Biochemist: The target is an archaeal DUF2007 domain-containing protein, or possibly one domain of it: MYRVFRLPPSRANALDLLLKDDLVGRQSIVSRDARSLGVAGDGTLVLVEGSDAGVGRAEALLKDIATVLPVSEAETAYGRFRSQDDDAASGMGLIFGV

The starting design is a 93-residue minibinder: SAEEAEAVEVLKKAVTQTLYDTRQAAPNLPVEELDAKKADLLKKLADKIDRIFSNLTSPEGKALKDRLKTMVIGNMELFQEKVFGEKREREAQ

Computed backbone of the complex, before any changes:
């Protein structure tokens, strides 16, 4: 499962709470400025993807810090995150060898 | 194994994020901050690798982690030296 969170500009460092957590830190965590994804609004969008427990823990850790995107906005953001895989493909060969 | 394959897929996402952050840092940071940013990004990636593979406790799983960590961190550092070296050269002109 996945959730997309919006971190306000003043709380962008809250991403570290997810990265340092033993459960959430094992999950897929990707972040982009909302502007960079072409999504309305400001701040940073954080995509957490993995187990139900990991995603739920991420939501709990960010409860008073971030907002959870509504379903339709989350689906749009997820598509934007996935469409950026082309840059990943070129860099992936440099990191893992081609 | 399925557990190893899942860990590798999560590792690919972490690598993608670090590549992106490296590319974004170069135009947005002054040259004197680049060394600290390199160290920060590499440390965060190294810690993430440890967390991604923490459930693989067999000798084979630990060997996979060590091999991937050595390869990924080494190659990421080379990539960062290219990106940040190009920035330093542009600003020296």
């Amino acid at each position: 499962m996945y959730r997309v969170f919006r971190l306000p500009p003043s709380r962008a460092n809250a991403l570290d709470l997810l990265l340092k957590d033993d459960l959430v830190g094992r999950q897929s965590i990707v972040s982009r400025d909302a502007r960079s994804l072409g999504v309305a609004g400001d701040g940073t969008l954080v995509l957490v993807e993995g187990s139900d427990a990991g995603v739920g823990r991420a939501e709990a850790l960010l409860k008073d810090i971030a907002t959870v995107l509504p379903v339709s906005e989350a689906e749009t953001a997820y598509g934007r995150f996935r469409s950026q895989d082309d840059d990943a493909a070129s860099g992936m060969g440099l990191i893992f060898g081609v | 194994s399925a557990e190893e394959a899942e860990a590798v897929e999560v590792l690919k996402k972490a690598v993608t994020q670090t590549l992106y952050d490296t590319r974004q840092a170069a135009p947005n940071l002054p040259v004197e901050e680049l060394d600290a940013k390199k160290a920060d990004l590499l440390k965060k990636l190294a810690d993430k690798i440890d967390r991604i593979f923490s459930n693989l406790t067999s000798p084979e799983g630990k060997a996979l982690k060590d091999r991937l960590k050595t390869m990924v961190i080494g190659n990421m550092e080379l990539f960062q030296e290219k990106v940040f070296g190009e920035k330093r050269e542009r600003e020296a002109q």

How does it sit?

Structural biologist: Structures and binding effects here, however plausible, are computed rather than measured. Binder helices 1 and 3 enclose the target's hydrophobic M92, I95 and F96. Helix 1 also meets the target strand around S31, while helix 2 hydrogen-bonds to target backbone near K20 and G25.

Biochemist: What do Y20W and E89A do?

Structural biologist: Binder Y20 rests against target R32 and hydrogen-bonds to S36; binder E89 has no stable partner. The modelled interface deteriorates. Tryptophan reaches target Q84 and A88 but loses the S36 bond, which may contribute, although neither edit is tested alone.

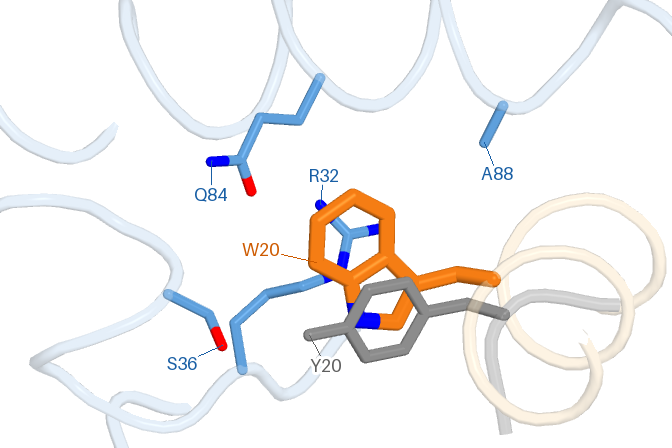
Y20W beside target R32, S36, Q84 and A88, with the old side chain gray, the new one orange and target residues blue. Only one of the repeated predictions is pictured each time, with dashes for its possible hydrogen bonds; the description keeps to bonds found in a majority of the models.

Biochemist: And L68F, in helix 3?

Structural biologist: The leucine only grazes target F96. The edit is predicted to be tolerated. The new ring packs against F96 without a clear benefit, so the starting design remains the reference.

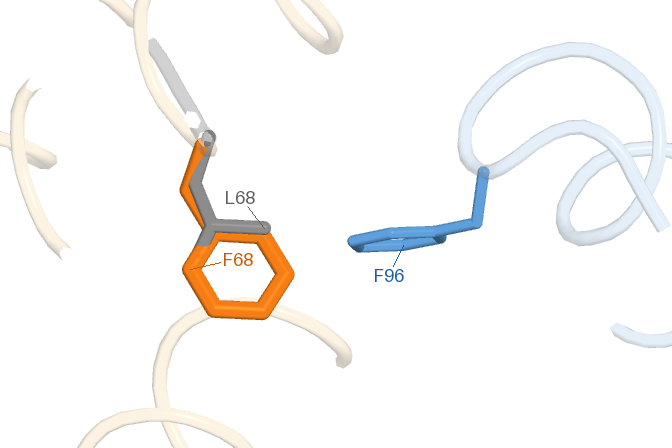
L68F beside target F96.

Biochemist: What about I52D, in helix 2?

Structural biologist: The isoleucine brushes target G25 and R26. This is a far poorer predicted binder, with no reliable placement. Such light contacts hardly explain that; perhaps a charge here upsets the binder's own packing.

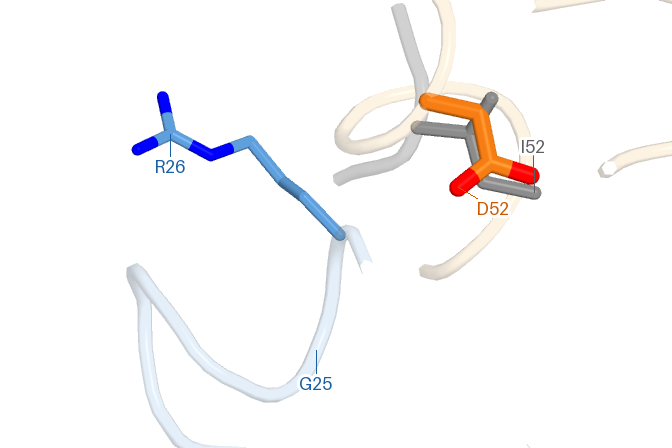
I52D beside target G25 and R26.

Biochemist: How does K44M fare?

Structural biologist: The lysine, in helix 2, forms a salt bridge with target D16. The modelled interaction gets weaker. Methionine just skims target L19, probably too little to compensate for the missing charge pair.

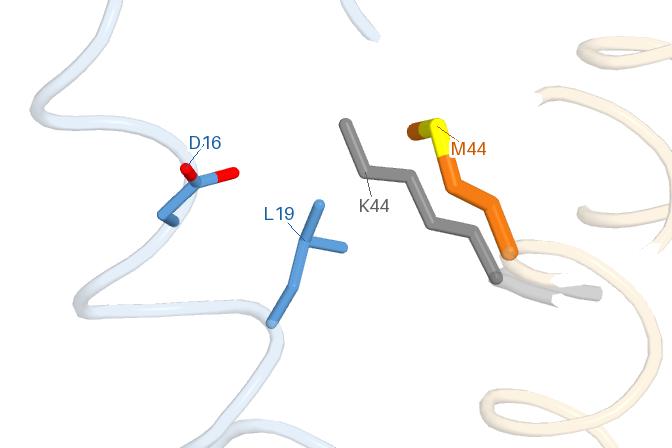
K44M beside target D16 and L19.

Biochemist: Suppose V10S, Q17E and R51K come together?

Structural biologist: Binder V10 lightly touches target R26 to S28, Q17 hydrogen-bonds to target R32 and the S31 backbone, and R51 bonds to the backbone of target L19 and K20. The calculation strongly disfavors the variant and finds no convincing pose. Disrupted hydrogen bonding is plausible, but no single edit can be blamed.

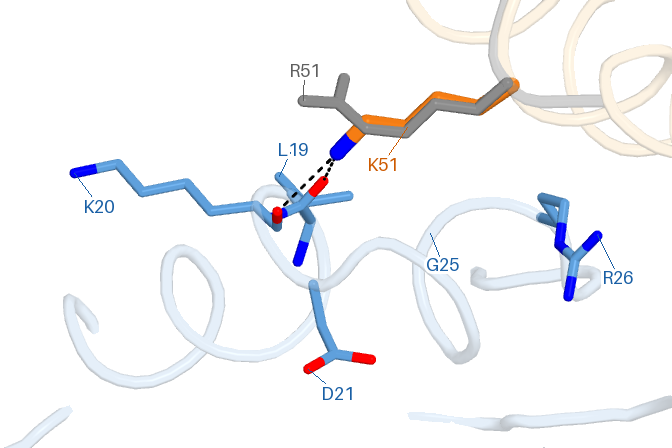
R51K beside target L19, K20, D21, G25 and R26.

Biochemist: And Q17K, L19H and Y20F, all in helix 1?

Structural biologist: Binder Q17 holds target S31 and R32, binder L19 lies against target G91 and I95, and Y20 bonds to target S36. The combination is predicted to be severely damaging, leaving the pose uncertain. It puts lysine near an arginine, makes a hydrophobic contact polar and removes a hydroxyl; any of these could matter.

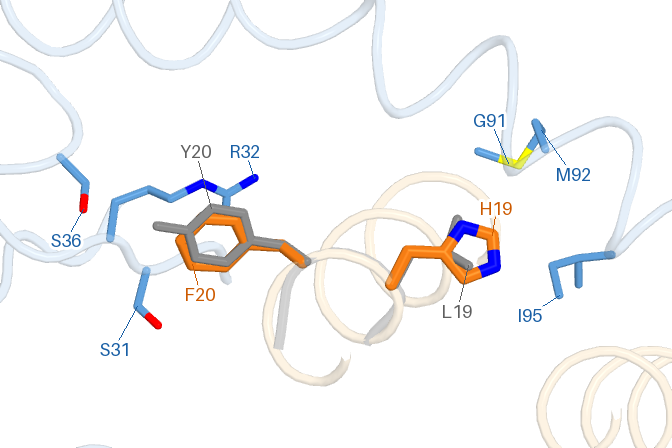
L19H and Y20F, laid onto the earlier design's pose, beside target S31, R32, S36, G91, M92 and I95.

Biochemist: What happens with R23Q and K48R?

Structural biologist: Binder R23 grazes target S90 and G91, while K48 bonds to the backbone of target G25 and Q27. The modelled interface improves, and this becomes the reference. R48 keeps those bonds and leans on target L19, while Q23 has no lasting contact. Arginine's longer reach may help, though the edits aren't separated. Binder K44's salt bridge disappears, so it seems dispensable here.

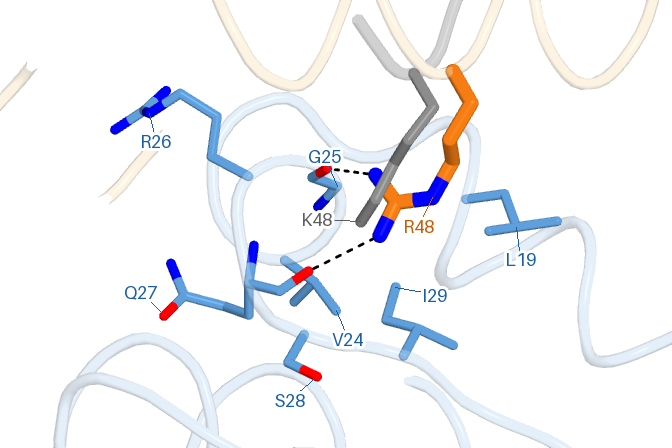
K48R beside target L19 and V24 through I29.

Biochemist: What does N75F do?

Structural biologist: This helix 3 asparagine touches target I95 and hydrogen-bonds to its backbone. The variant is a poorer predicted binder. Phenylalanine still contacts I95 but cannot make that bond, and binder V15 loses target I95 and F96. A small polar group apparently suits this end of the target helix.

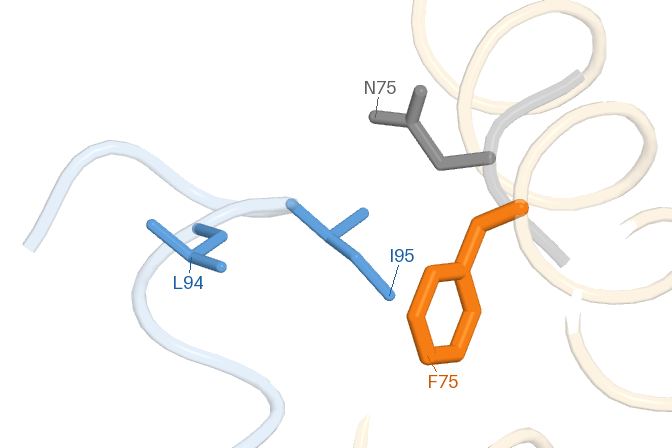
N75F beside target L94 and I95.

Biochemist: And reversing a charge with K13D?

Structural biologist: In the reference, this helix 1 lysine pairs with target D85. The edit is predicted to be advantageous and is carried forward. Aspartate forms a salt bridge with target R82, hydrogen-bonds to S28 and packs against V30. Those gains seem to outweigh its closeness to the negative D85.

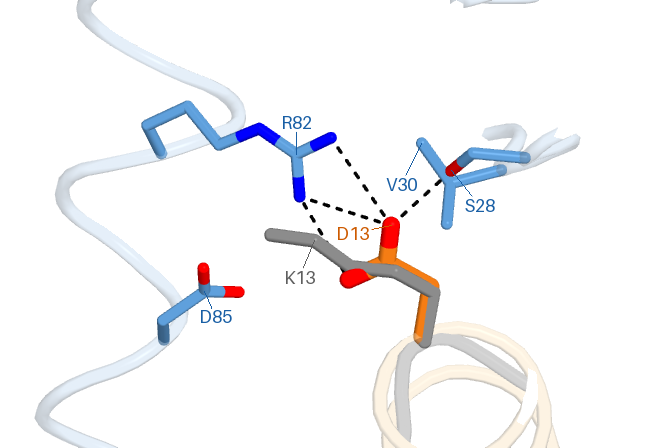
K13D beside target S28, V30, R82 and D85.

Biochemist: How about T16V, D40E and E81D?

Structural biologist: Binder T16 sits loosely among target R32, D85, A88 and M92; the other two have no consistent partner. The modelled interaction gets stronger, giving a new reference. V16 settles against target A88, while E40 and D81 stay clear. Swapping a hydroxyl for a methyl may suit that nonpolar spot, but the credit is shared.

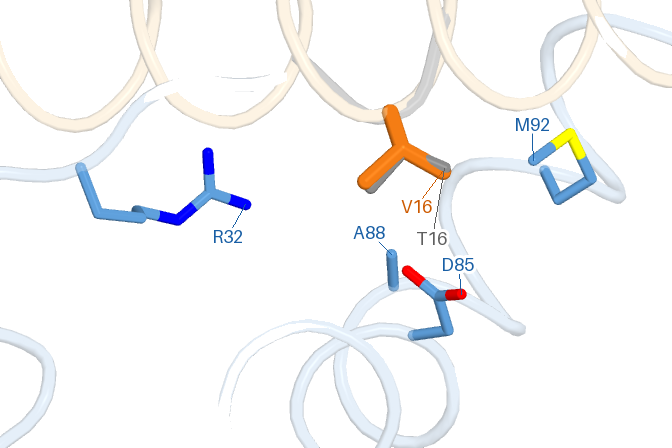
T16V beside target R32, D85, A88 and M92.

Biochemist: What if D13K restores the lysine?

Structural biologist: The aspartate engages target S28, V30 and R82. The reversal is disfavored by the calculation. Lysine regains target D85 but puts a positive charge near R82, supporting the idea that an acid fits better.

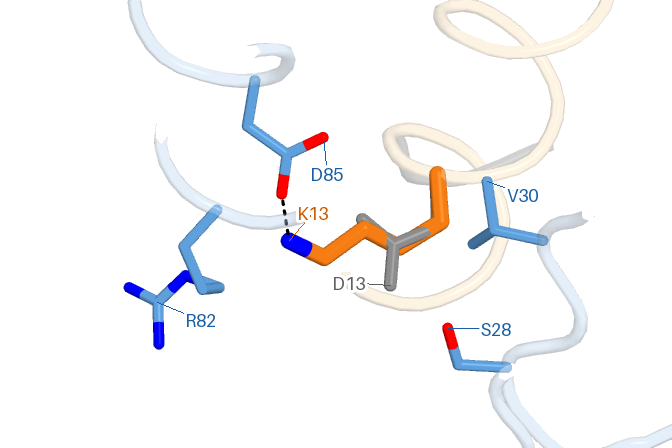
D13K beside target S28, V30, R82 and D85.

Biochemist: And V10N, K12L and S54Y?

Structural biologist: Binder V10 contacts target Q27 and S28, K12 lies across target M92 and F96, and S54 brushes target R26. The modelled interface deteriorates sharply. N10 and Y54 both engage target R26, yet binder residues 11, 12 and 15 all lose target F96. That lost hydrophobic packing probably matters, whichever edit causes it.

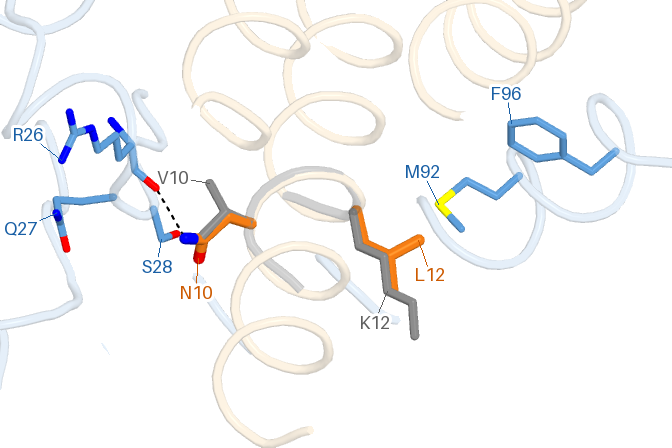
V10N and K12L beside target R26, Q27, S28, M92 and F96.

Biochemist: What comes of N75V with M76F?

Structural biologist: Both binder residues touch target I95, and N75 bonds to the backbone of target L94 and I95. The modelled interaction gets much weaker. V75 contacts target F96 instead, and F76 has no stable partner. Losing the backbone bonds echoes N75F, though M76F may add to the cost.

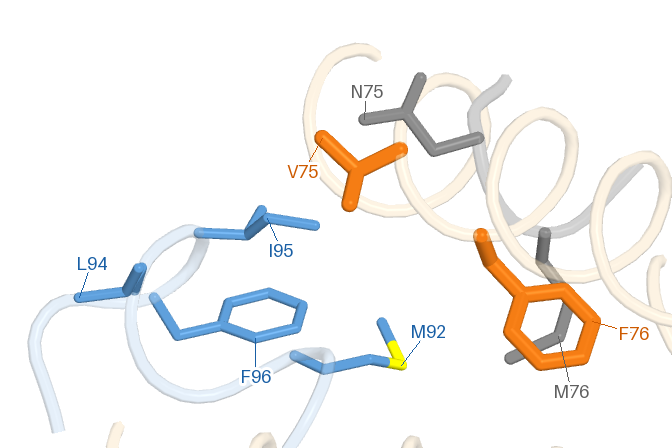
N75V and M76F beside target M92, L94, I95 and F96.

Biochemist: And D13K combined with V16T and L19I?

Structural biologist: Binder D13 pairs with target R82, V16 meets target A88, and L19 touches target G91 and I95. The variant is predicted to be damaging. I19 keeps leucine's contacts, T16 shifts to target D85, and K13 again faces target R82. D13K is unfavorable alone, so it could account for the result.

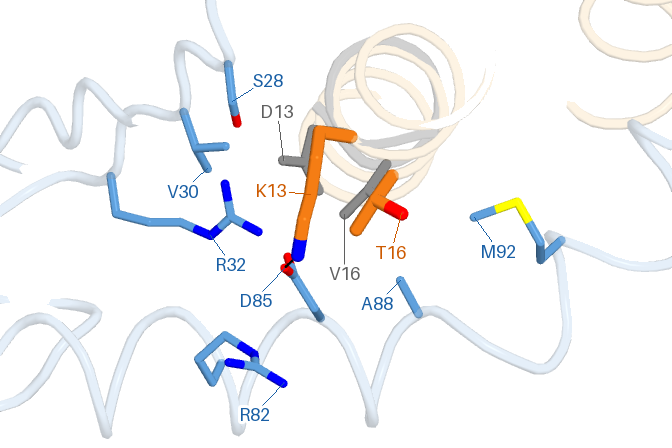
D13K and V16T beside target S28, V30, R32, R82, D85, A88 and M92.

Biochemist: What about R51W?

Structural biologist: This helix 2 arginine bonds to the target's K20 backbone, packs against K20 and G25, and forms a salt bridge with D22. The variant is a much poorer predicted binder. Tryptophan rests on K20 and D22 without either polar link, suggesting that bulk cannot replace charge and hydrogen bonding here.

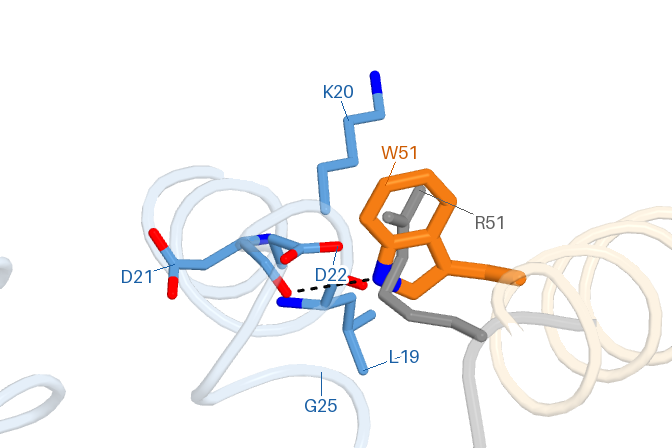
R51W beside target L19, K20, D21, D22 and G25.

Biochemist: And T70N, in helix 3?

Structural biologist: The threonine has no regular contact with the target. The modelled interface is essentially unchanged. Asparagine makes none either, which likely explains the indifference, and the reference stays.

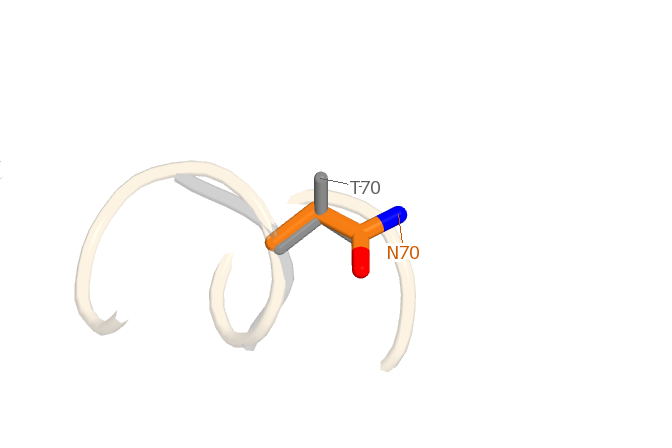
T70N, with no target residue close enough to draw.

Biochemist: How do L11V and V72A fare?

Structural biologist: Binder L11 packs against target F96, and V72 against both I95 and F96. The pair is heavily disfavored by the calculation. V11 still reaches F96, but A72 scarcely does and loses I95. Shrinking both side chains probably leaves this hydrophobic patch underfilled.

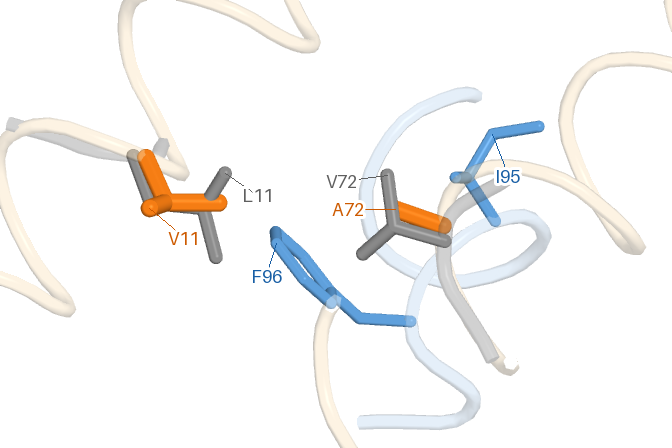
V72A and L11V beside target I95 and F96.

Biochemist: And K12R with V72I?

Structural biologist: Binder K12 spans target M92 and F96, and V72 contacts target I95 and F96. The modelled interaction gets weaker. I72 keeps both partners, whereas R12 loses F96, as L12 does. Lysine's flexible hydrocarbon stem may fit best, though crowding by isoleucine is also possible.

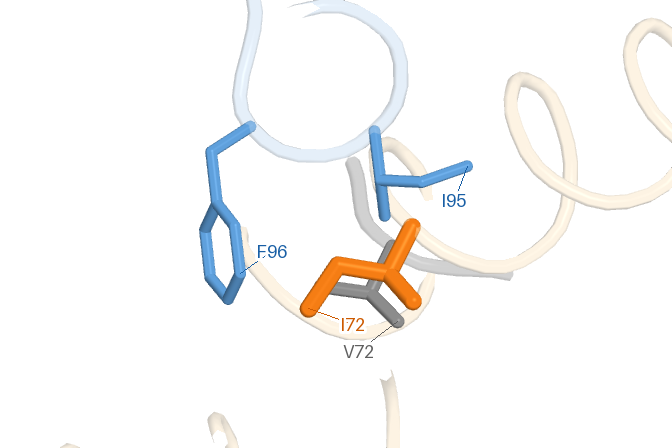
V72I beside target I95 and F96.

Biochemist: What do V15A and S54P do?

Structural biologist: Binder V15 nestles against target I95 and F96, while loop residue S54 grazes target R26. The modelled interface deteriorates greatly. A15 makes only glancing contacts, and P54 touches R26 as binder N55 loses it. A cavity or an altered loop could be responsible.

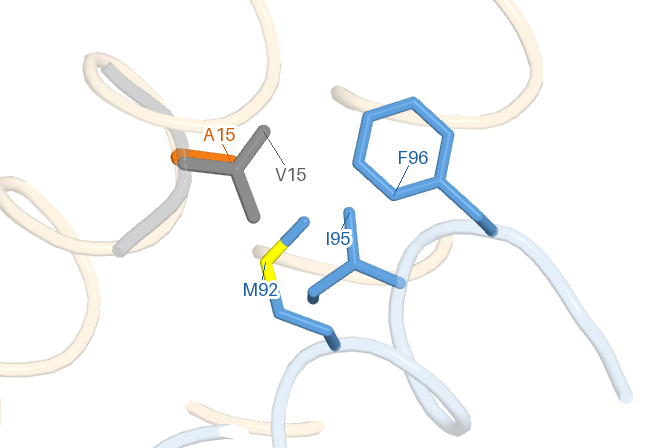
V15A beside target M92, I95 and F96.

Biochemist: Which design comes out best overall?

Structural biologist: The one carrying K13D, T16V, R23Q, D40E, K48R and E81D, a far better predicted binder than the start, with a confidently modelled interface: SAEEAEAVEVLKDAVVQTLYDTQQAAPNLPVEELDAKKAELLKKLADRIDRIFSNLTSPEGKALKDRLKTMVIGNMELFQDKVFGEKREREAQ

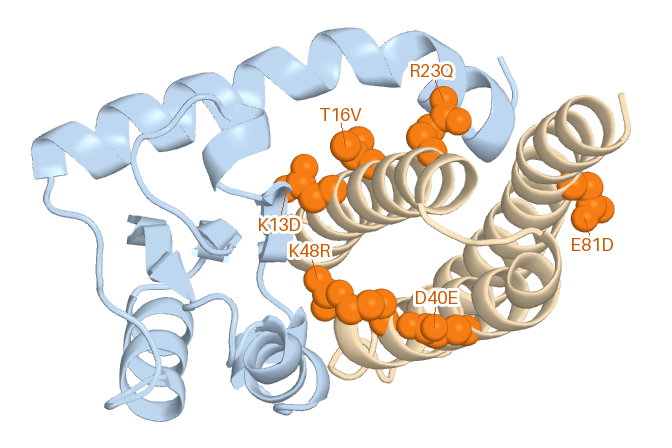
The final complex, with the target pale blue, the binder pale orange and side chains that differ from the start as orange spheres.

Biochemist: So what does this target want from a binder?

Structural biologist: The predictions favor close hydrophobic packing around target M92, I95 and F96, supplied by binder L11, V15, L19, M71, V72, M76 and the stem of K12, with V16 against target A88. Much of that evidence comes from combined edits.

Around this patch, they favor specific polar partners: an acid at binder 13 for target R82 and S28, asparagine at 75 for the target's L94 and I95 backbone, and arginine at 51 for target K20 and D22. Less firmly, they support binder R48, Q17 and Y20 as hydrogen-bonding partners. They disfavor shrinking the hydrophobic side chains, lysine at 13, aspartate at 52, and large aromatics in place of the polar residues at 51 and 75.